# Fitting an antibody to a bacterial superoxide dismutase

We begin with an antibody Fv modelled against a bacterial superoxide dismutase, gripping it mainly through the first and third heavy-chain CDR loops.

The target: MKIIAIEKEFKDVDWSNKSDILEQEARHVHGLYISEYLREIYFTEDNNAVLIMECKSLEHAKEILDELPLVKAKLIKFKIMQLNPYSGYKRIIKKDNIQEK

The starting design: VH: EVQLVQSGAEVKKPGESLKISCKASGYSSTSLEIGWVRQMPGKGLEWMGIIAIGNSNTRYSPSFQGQVTISADKSISTAYLQWSSLKASDTAMYYCARLRKRFFQLAYWGQGTLVTVSS VL: DIQMTQSPSSLSASVGDRVTITCQASQDISYLLNWYQQKPGKAPKLLIYDASILFTGVPSRFSGSGSGTDFTLTISSLQPEDIATYYCQQSYDSSLLTFGQGTKVEIK

Predicted starting complex, target first:
């Protein structure tokens, strides 16, 4: 199951003096990439993380994200949504194949 | 769009007090971190300190500890830099800048406030 | 304190020249170095962050490289609008950011 997770900003976080937990976060994120739960990770212009994940379910994705050091420390949270395949190609695949035959 | 608008230029005498402002607008976020940077005439950039607007936690460069006060008003997304007693050596351009969350890149800068302290 | 030392202090080059500015940190700062451009009479602008990543809207003639203690800003083909002073800044010590002293670039 493909899932997008989008970092949600808390309003009162002071990011000064967070170097140690940010390093721990990066190590954990690397572990998720190596175990193939995390496929892609990016930051928006405002430095909100966007993760593309491969998980068994939304519940499984939440369990994985809840183990992130920044989430455990209540410095960030995520909004998660299941992603479905792009269905728009169906509009052109059958027509093109029929016309060729 | 995020913008930082600073208060206007100031002409002061030694011994006077001063409070200059930096207002963040365009994106309402109280998790803003605002830094202050001094540039003396013809000189480079000097880091003065930072404030997290949401909880007013401040950190000063050692060179500026006790020399200035950095403060904030969370309700209007504004940071302040203030002197209790100005010196002629405080004559400089003062910039505020918004740091990118947790990475401390100075991505957005105010237009600067020129402070002139002379007899 | 992490001291940032830029070289050269100033340079003069022709339009189209390749310009190289270096920045050295007093300790290993990984890749946590940013570059700023300040045109005369203007506020600084972020050019490059994390040693090599161009900030939004920055022309591709600007590039950055390096890690550890030694970093380089390169302008592949100097343009008239690139007349500015360039500053490096470390973000490794988030409690005390420091700038290099600046490199002034002029057109001869």
């Amino acid at each position: 199951m493909k899932i997008i997770a989008i970092e949600k900003e808390f309003k009162d976080v002071d990011w000064s003096n967070k170097s140690d937990i940010l390093e721990q976060e990066a190590r954990h994120v690397h572990g998720l990439y190596i175990s193939e739960y995390l496929r892609e990770i990016y930051f928006t212009e405002d430095n909100n993380a966007v993760l593309i994940m491969e998980c068994k379910s939304l519940e499984h994705a939440k369990e994985i994200l809840d183990e992130l050091p920044l989430v455990k420390a209540k410095l960030i949270k995520f909004k998660i949504m299941q992603l479905n395949p792009y269905s728009g190609y169906k509009r052109i695949i059958k027509k093109d194949n029929i016309q060729e035959k | 769009e995020v913008q930082l608008v600073q208060s206007g230029a100031e002409v002061k005498k030694p011994g006077e007090s001063l409070k200059i402002s930096c207002k963040a607008s365009g994106y309402s976020s109280t998790s803003l971190e605002i830094g202050w940077v001094r540039q003396m005439p013809g000189k480079g950039l000097e880091w003065m300190g930072i404030i997290a607007i949401g909880n007013s936690n401040t950190r000063y460069s050692p060179s500026f500890q006790g020399q200035v006060t950095i403060s904030a008003d969370k309700s209007i997304s504004t940071a302040y830099l203030q002197w209790s007693s100005l010196k002629a050596s405080d004559t400089a351009m003062y910039y505020c800048a918004r740091l990118r969350k947790r990475f401390f890149q100075l991505a957005y800068w105010g237009q600067g406030t020129l402070v002139t302290v002379s007899s | 304190d992490i001291q940032m030392t830029q070289s050269p202090s100033s340079l003069s080059a022709s339009v189209g020249d390749r310009v190289t500015i270096t920045c050295q940190a007093s300790q290993d700062i990984s890749y946590l170095l940013n570059w700023y451009q300040q045109k005369p009479g203007k506020a600084p602008k972020l050019l490059i962050y994390d040693a090599s990543i161009l900030f939004t809207g920055v022309p591709s003639r600007f590039s950055g490289s390096g890690s550890g203690t030694d970093f380089t800003l390169t302008i592949s083909s100097l343009q008239p609008e690139d007349i500015a002073t360039y500053y490096c800044q470390q973000s490794y010590d988030s409690s005390l950011l420091t700038f290099g002293q600046g490199t002034k670039v002029e057109i001869k």

Numbering runs sequentially along each chain. Heavy-chain K101 and R102 form salt bridges with target E7, while heavy-chain S29 and S31 hydrogen-bond to target E9. Several binder side chains gather around target W15.

Every structure and binding change here is computed by a structure prediction model, not measured. Each step modifies the best design so far, which we call the reference.

## 1. Heavy-chain F104L, light-chain S95H

F104 rests against target W15 and S16, while S95 grazes target N17. The predicted binding call for this pair is no change. L104 keeps no consistent contact and H95 still only grazes N17, so the phenyl ring seems dispensable. The reference stays.

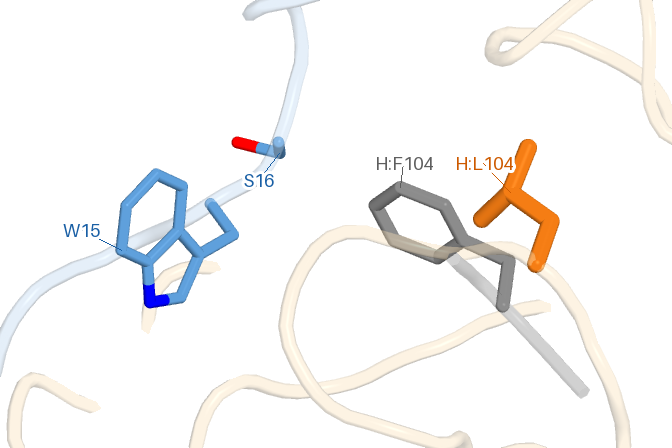
Heavy-chain F104L beside target W15 and S16, with the old side chain gray, the new one orange and target residues blue. These views use one predicted model apiece and draw its polar contacts as dashes; the text goes by what most predictions agree on, which may be fewer bonds.

## 2. Heavy-chain K101H, light-chain T56Y

K101 pairs with target E7, lies against W15 and N47, and hydrogen-bonds to N47 and N48. T56 brushes target E45. The variant brings no predicted gain or loss, so we keep the reference. H101 trades the salt bridge for a hydrogen bond, and Y56 settles against E45. These contacts may make up for the missing charge.

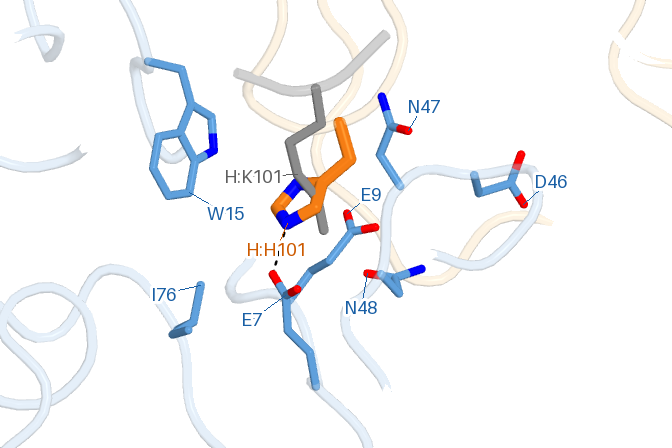
Heavy-chain K101H among target E7, E9, W15, N47 and N48.

## 3. Heavy-chain E33F and F104S

E33 touches target W15 but sits near the like charge of D14. F104 contacts W15 and S16. The variant's predicted affinity decreases, and we set it aside. Its pose is too uncertain to read, though a serine at 104 would plausibly offer W15 too little nonpolar surface.

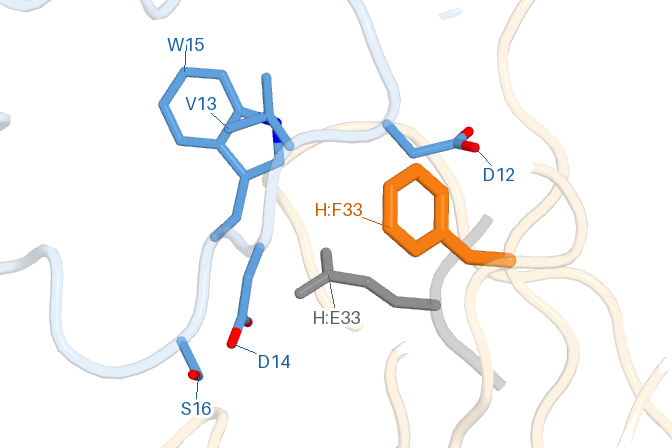
Heavy-chain E33F near target D14, W15 and S16.

## 4. Heavy-chain S29T and S31K

Both serines hydrogen-bond to target E9. The binder with these substitutions roughly matches the reference in predicted binding and does not replace it. Lysine might seem a natural partner for glutamate, but without a reliable pose we cannot say whether they meet.

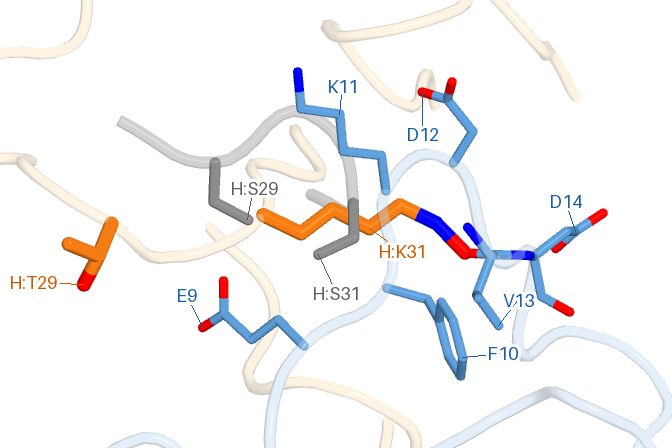
Heavy-chain S29T and S31K beside the target loop from E9 to D14.

## 5. Heavy-chain R102L and F103N

R102 pairs with target E7, lies across W15 and L22, and bonds to the N47 backbone. F103 contacts target F43 and N47. Together, the substitutions give a worse predicted binder, which we discard. The model cannot place it confidently. Losing either the charge or the aromatic ring could be responsible.

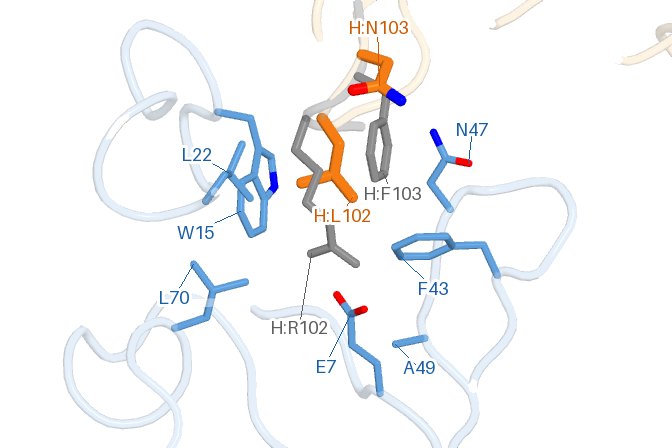
Heavy-chain R102L and F103N near target E7, W15, L22, F43 and N47.

## 6. Heavy-chain S29Y and G54F

S29 hydrogen-bonds to target E9, and G54 lies at the fringe of target K11 and D12. For this variant, predicted affinity holds steady, and the reference stands. The pose is uncertain, leaving us no contacts to explain why two added rings make so little difference.

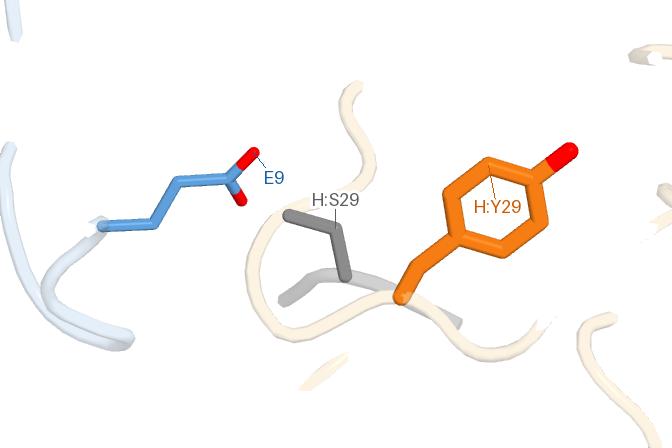
Heavy-chain S29Y beside target E9.

## 7. Heavy-chain T30E and K101I

T30 skims target K11 and D12, while K101 bonds to target E7, N47 and N48. The predicted call is a loss, so neither substitution stays. No dependable pose emerges. Isoleucine cannot make lysine's side-chain bonds, and glutamate adds negative charge near an acidic loop, so either could hurt.

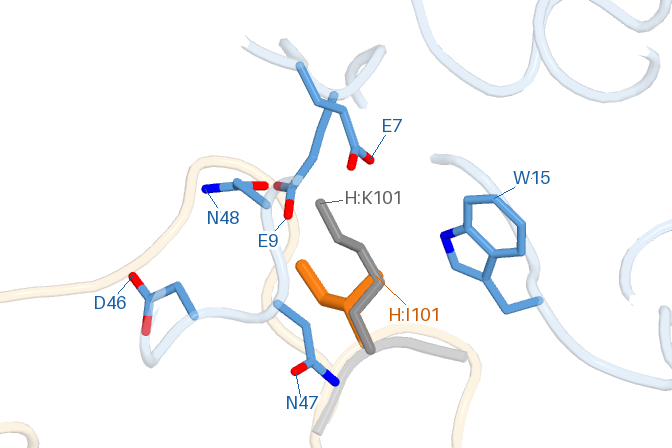
Heavy-chain K101I among target E7, E9, W15, N47 and N48.

## 8. Heavy-chain E33Q and F104L

E33 is still beside the negative charge of target D14, and F104 against W15 and S16. This variant is a keeper, predicted to bind better, and becomes the reference.

Q33 hydrogen-bonds to D14, S16 and the W15 backbone, while L104 leans on W15. An amide has nearly glutamate's shape but can donate hydrogen bonds, which plausibly turns repulsion into attraction. The neutral result with F104L in step 1 points toward Q33, though it is never tested alone.

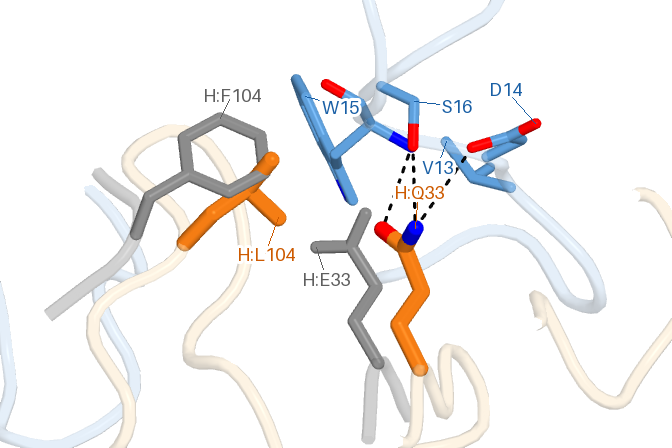
Heavy-chain E33Q and F104L beside target V13, D14, W15 and S16.

## 9. Heavy-chain R102K, light-chain T56L

R102 now touches target F43 as well as E7, W15, L22 and N47. T56 remains at the edge of target E45. Predicted affinity is maintained, and so is the reference. K102 preserves the salt bridge and all of those partners except F43, while L56 has no lasting contact. A long, positive side chain of either kind appears to serve at 102.

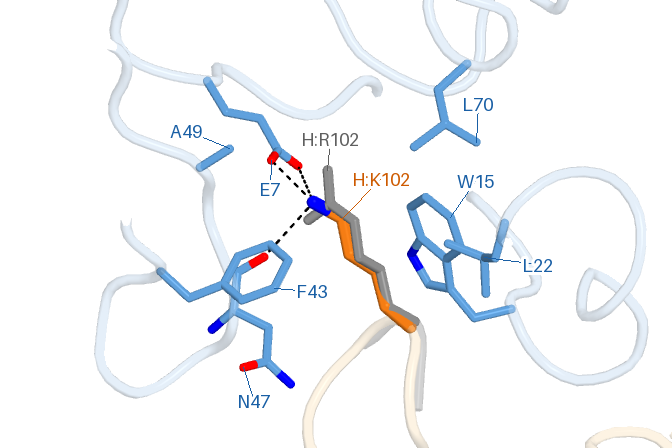
Heavy-chain R102K among target E7, W15, L22, F43 and N47.

## 10. Heavy-chain A52Q and N55S

A52 touches target D14, and N55 only brushes D12 and D14. The binder with this pair is predicted to outbind the reference, and we carry both forward. Q52 stretches along D12, V13 and D14, while S55 stays marginal. Broader coverage of the loop may help, even though heavy-chain K74 loses a salt bridge to D12, but we cannot separate the two substitutions.

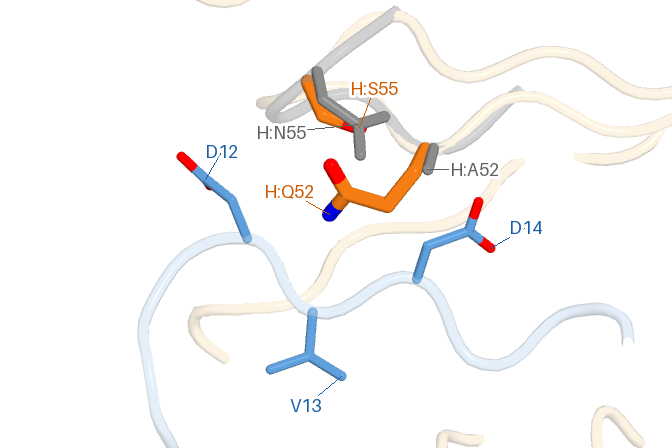
Heavy-chain A52Q and N55S beside target D12, V13 and D14.

## 11. Light-chain Y92R and L97Y

Y92 makes a backbone hydrogen bond to target S19, and L97 has no regular partner on the target. The result is a better predicted binder and our new reference. Yet R92 hardly reaches S19, and Y97 makes no stable contact. Light-chain T56 does settle onto target E45, but the contacts do not really explain the gain.

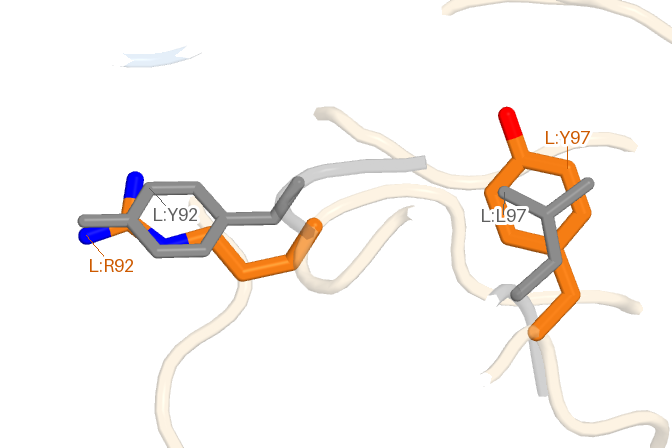
Light-chain Y92R and L97Y, with no target residue close enough to be drawn.

## 12. Heavy-chain I53V, light-chain L32W

Neither I53 nor L32 consistently touches the target. For this variant, predicted affinity declines, and we keep the reference. V53 stays out of contact, while W32 reaches target S19, L22 and E23, hydrogen-bonding to the last. Meanwhile heavy-chain T30, Q33 and Q52 lose contacts with target D12, S16 and V13, respectively. Perhaps the new foothold pulls the binder off its established grip.

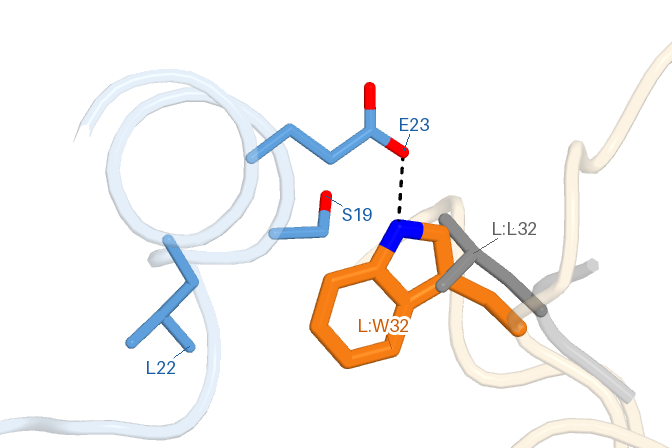
Light-chain L32W near target S19, L22 and E23, with the old binder laid onto the new pose.

## 13. Heavy-chain R102Y, light-chain S94G

R102 holds its salt bridge to target E7, and S94 grazes target N17. The predicted call is a large loss, so the pair is dropped. Y102 hydrogen-bonds to E7 and extends its packing to L70, and G94 makes a backbone bond to S16. Those additions apparently fall short of replacing the salt bridge.

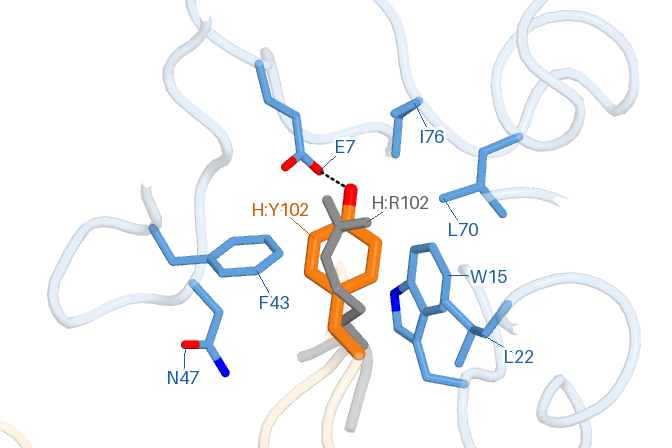
Heavy-chain R102Y among target E7, W15, L22, F43, N47 and L70.

## 14. Heavy-chain S31E and K101E

In the current reference, S31 bonds to the target V13 backbone, and K101 pairs with both E7 and E9. This variant is one to drop, predicted to bind far worse. We have no trustworthy pose, but repulsion is a likely reason: two new carboxylates face an acidic surface, one replacing the lysine that complements it.

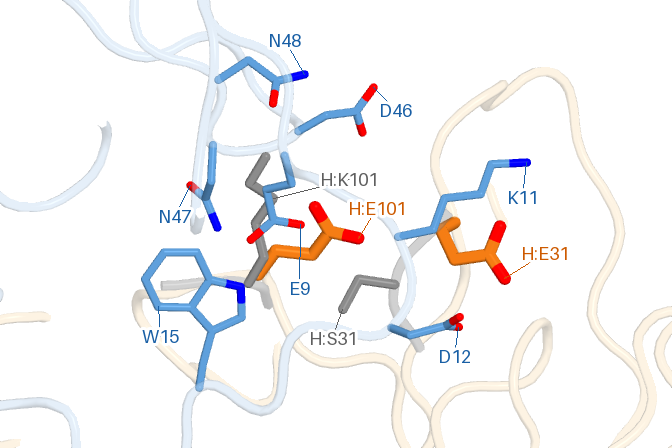
Heavy-chain S31E and K101E near target E9, D12, W15 and D46.

## 15. Heavy-chain R102Y, light-chain S91T

We return to R102, the partner of target E7, this time alongside S91, which has no persistent target contact. Predicted affinity decreases sharply, and the reference stays. Y102 makes the same contacts as in step 13, and T91 stays clear of the target. Two large losses with different companions implicate the tyrosine. Since lysine is tolerated, the missing charge is the likeliest cause, though ring bulk may contribute.

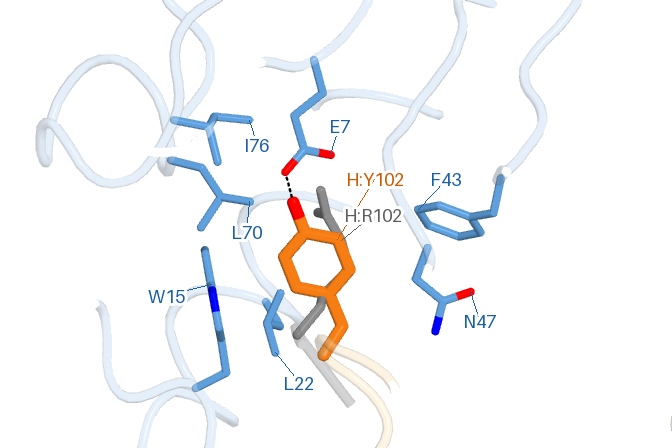
Heavy-chain R102Y beside target E7, W15, L22, F43, N47 and L70.

## 16. Heavy-chain Q52K, light-chain S95N

Q52 lies along target D12 through D14, and S95 brushes target N17. The binder with these substitutions underperforms the reference in the prediction and is set aside. K52 bonds to the backbone of D12 and V13 without forming a salt bridge, and N95 remains peripheral. Heavy-chain T30, S31 and Q33 each lose a hydrogen bond to the loop, suggesting that the added charge disturbs an existing network.

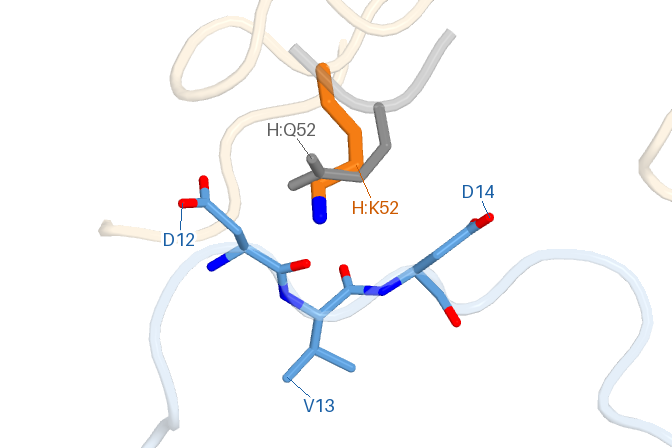
Heavy-chain Q52K beside target D12, V13 and D14.

## 17. Heavy-chain T30Y and G54Y

T30 now hydrogen-bonds to target E9 and the backbones of F10 and D12, while G54 barely reaches D12. The pair gives a worse predicted binder and is not kept. Y30 rests against E9 and K11, and Y54 against K11 and D12, but only the backbone bond to E9 survives at position 30. Heavy-chain K101 also loses its salt bridge to E9. The rings may crowd a site better suited to small residues.

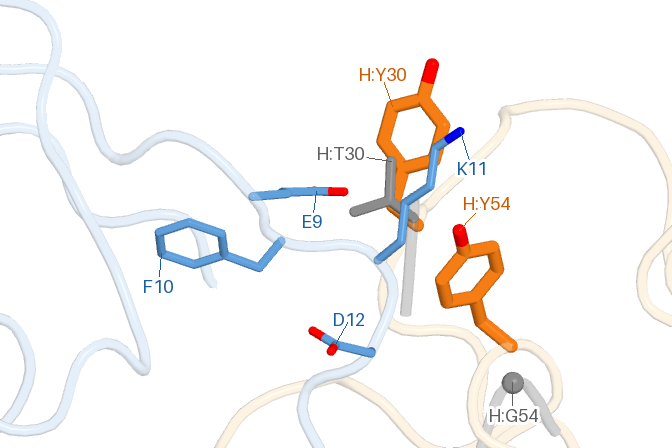
Heavy-chain T30Y and G54Y beside target E9, F10, K11 and D12.

## What this target wants from a binder

The best design is the reference from step 11, carrying heavy-chain E33Q, A52Q, N55S and F104L with light-chain Y92R and L97Y. It is predicted to bind far better than the start, with a confidently modelled interface.

Its sequence: VH: EVQLVQSGAEVKKPGESLKISCKASGYSSTSLQIGWVRQMPGKGLEWMGIIQIGSSNTRYSPSFQGQVTISADKSISTAYLQWSSLKASDTAMYYCARLRKRFLQLAYWGQGTLVTVSS VL: DIQMTQSPSSLSASVGDRVTITCQASQDISYLLNWYQQKPGKAPKLLIYDASILFTGVPSRFSGSGSGTDFTLTISSLQPEDIATYYCQQSRDSSLYTFGQGTKVEIK

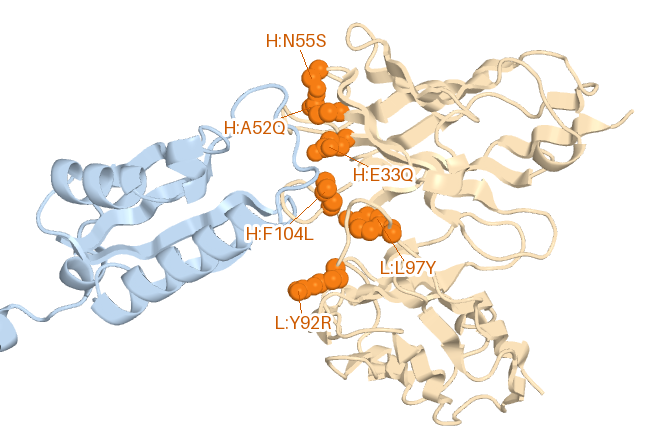
The whole final complex, with the target pale blue, the binder pale orange and side chains that differ from the start as orange spheres.

The predictions favor positive charge facing target E7 and E9. Heavy-chain 102 suits arginine or lysine, and 101 suits lysine, with histidine tolerated in one pairing. Beside them, nonpolar heavy-chain F103 covers target L22 and F43, while leucine or phenylalanine at 104 meets W15.

Along the target loop from E9 to S16, the predictions favor mostly neutral, polar side chains: small hydroxyl-bearing residues at heavy-chain 29 to 31 and glutamines at 33 and 52. Heavy-chain N57 and R59 add bonds to D14. The light chain makes little direct contact, although R92 and Y97 together improve predicted binding.

Since every substitution comes paired, the cautions are inferences. The predictions argue against acidic residues facing this acidic surface, tyrosine at heavy-chain 102, and added bulk or charge that gains contacts at the expense of the loop's hydrogen bonds.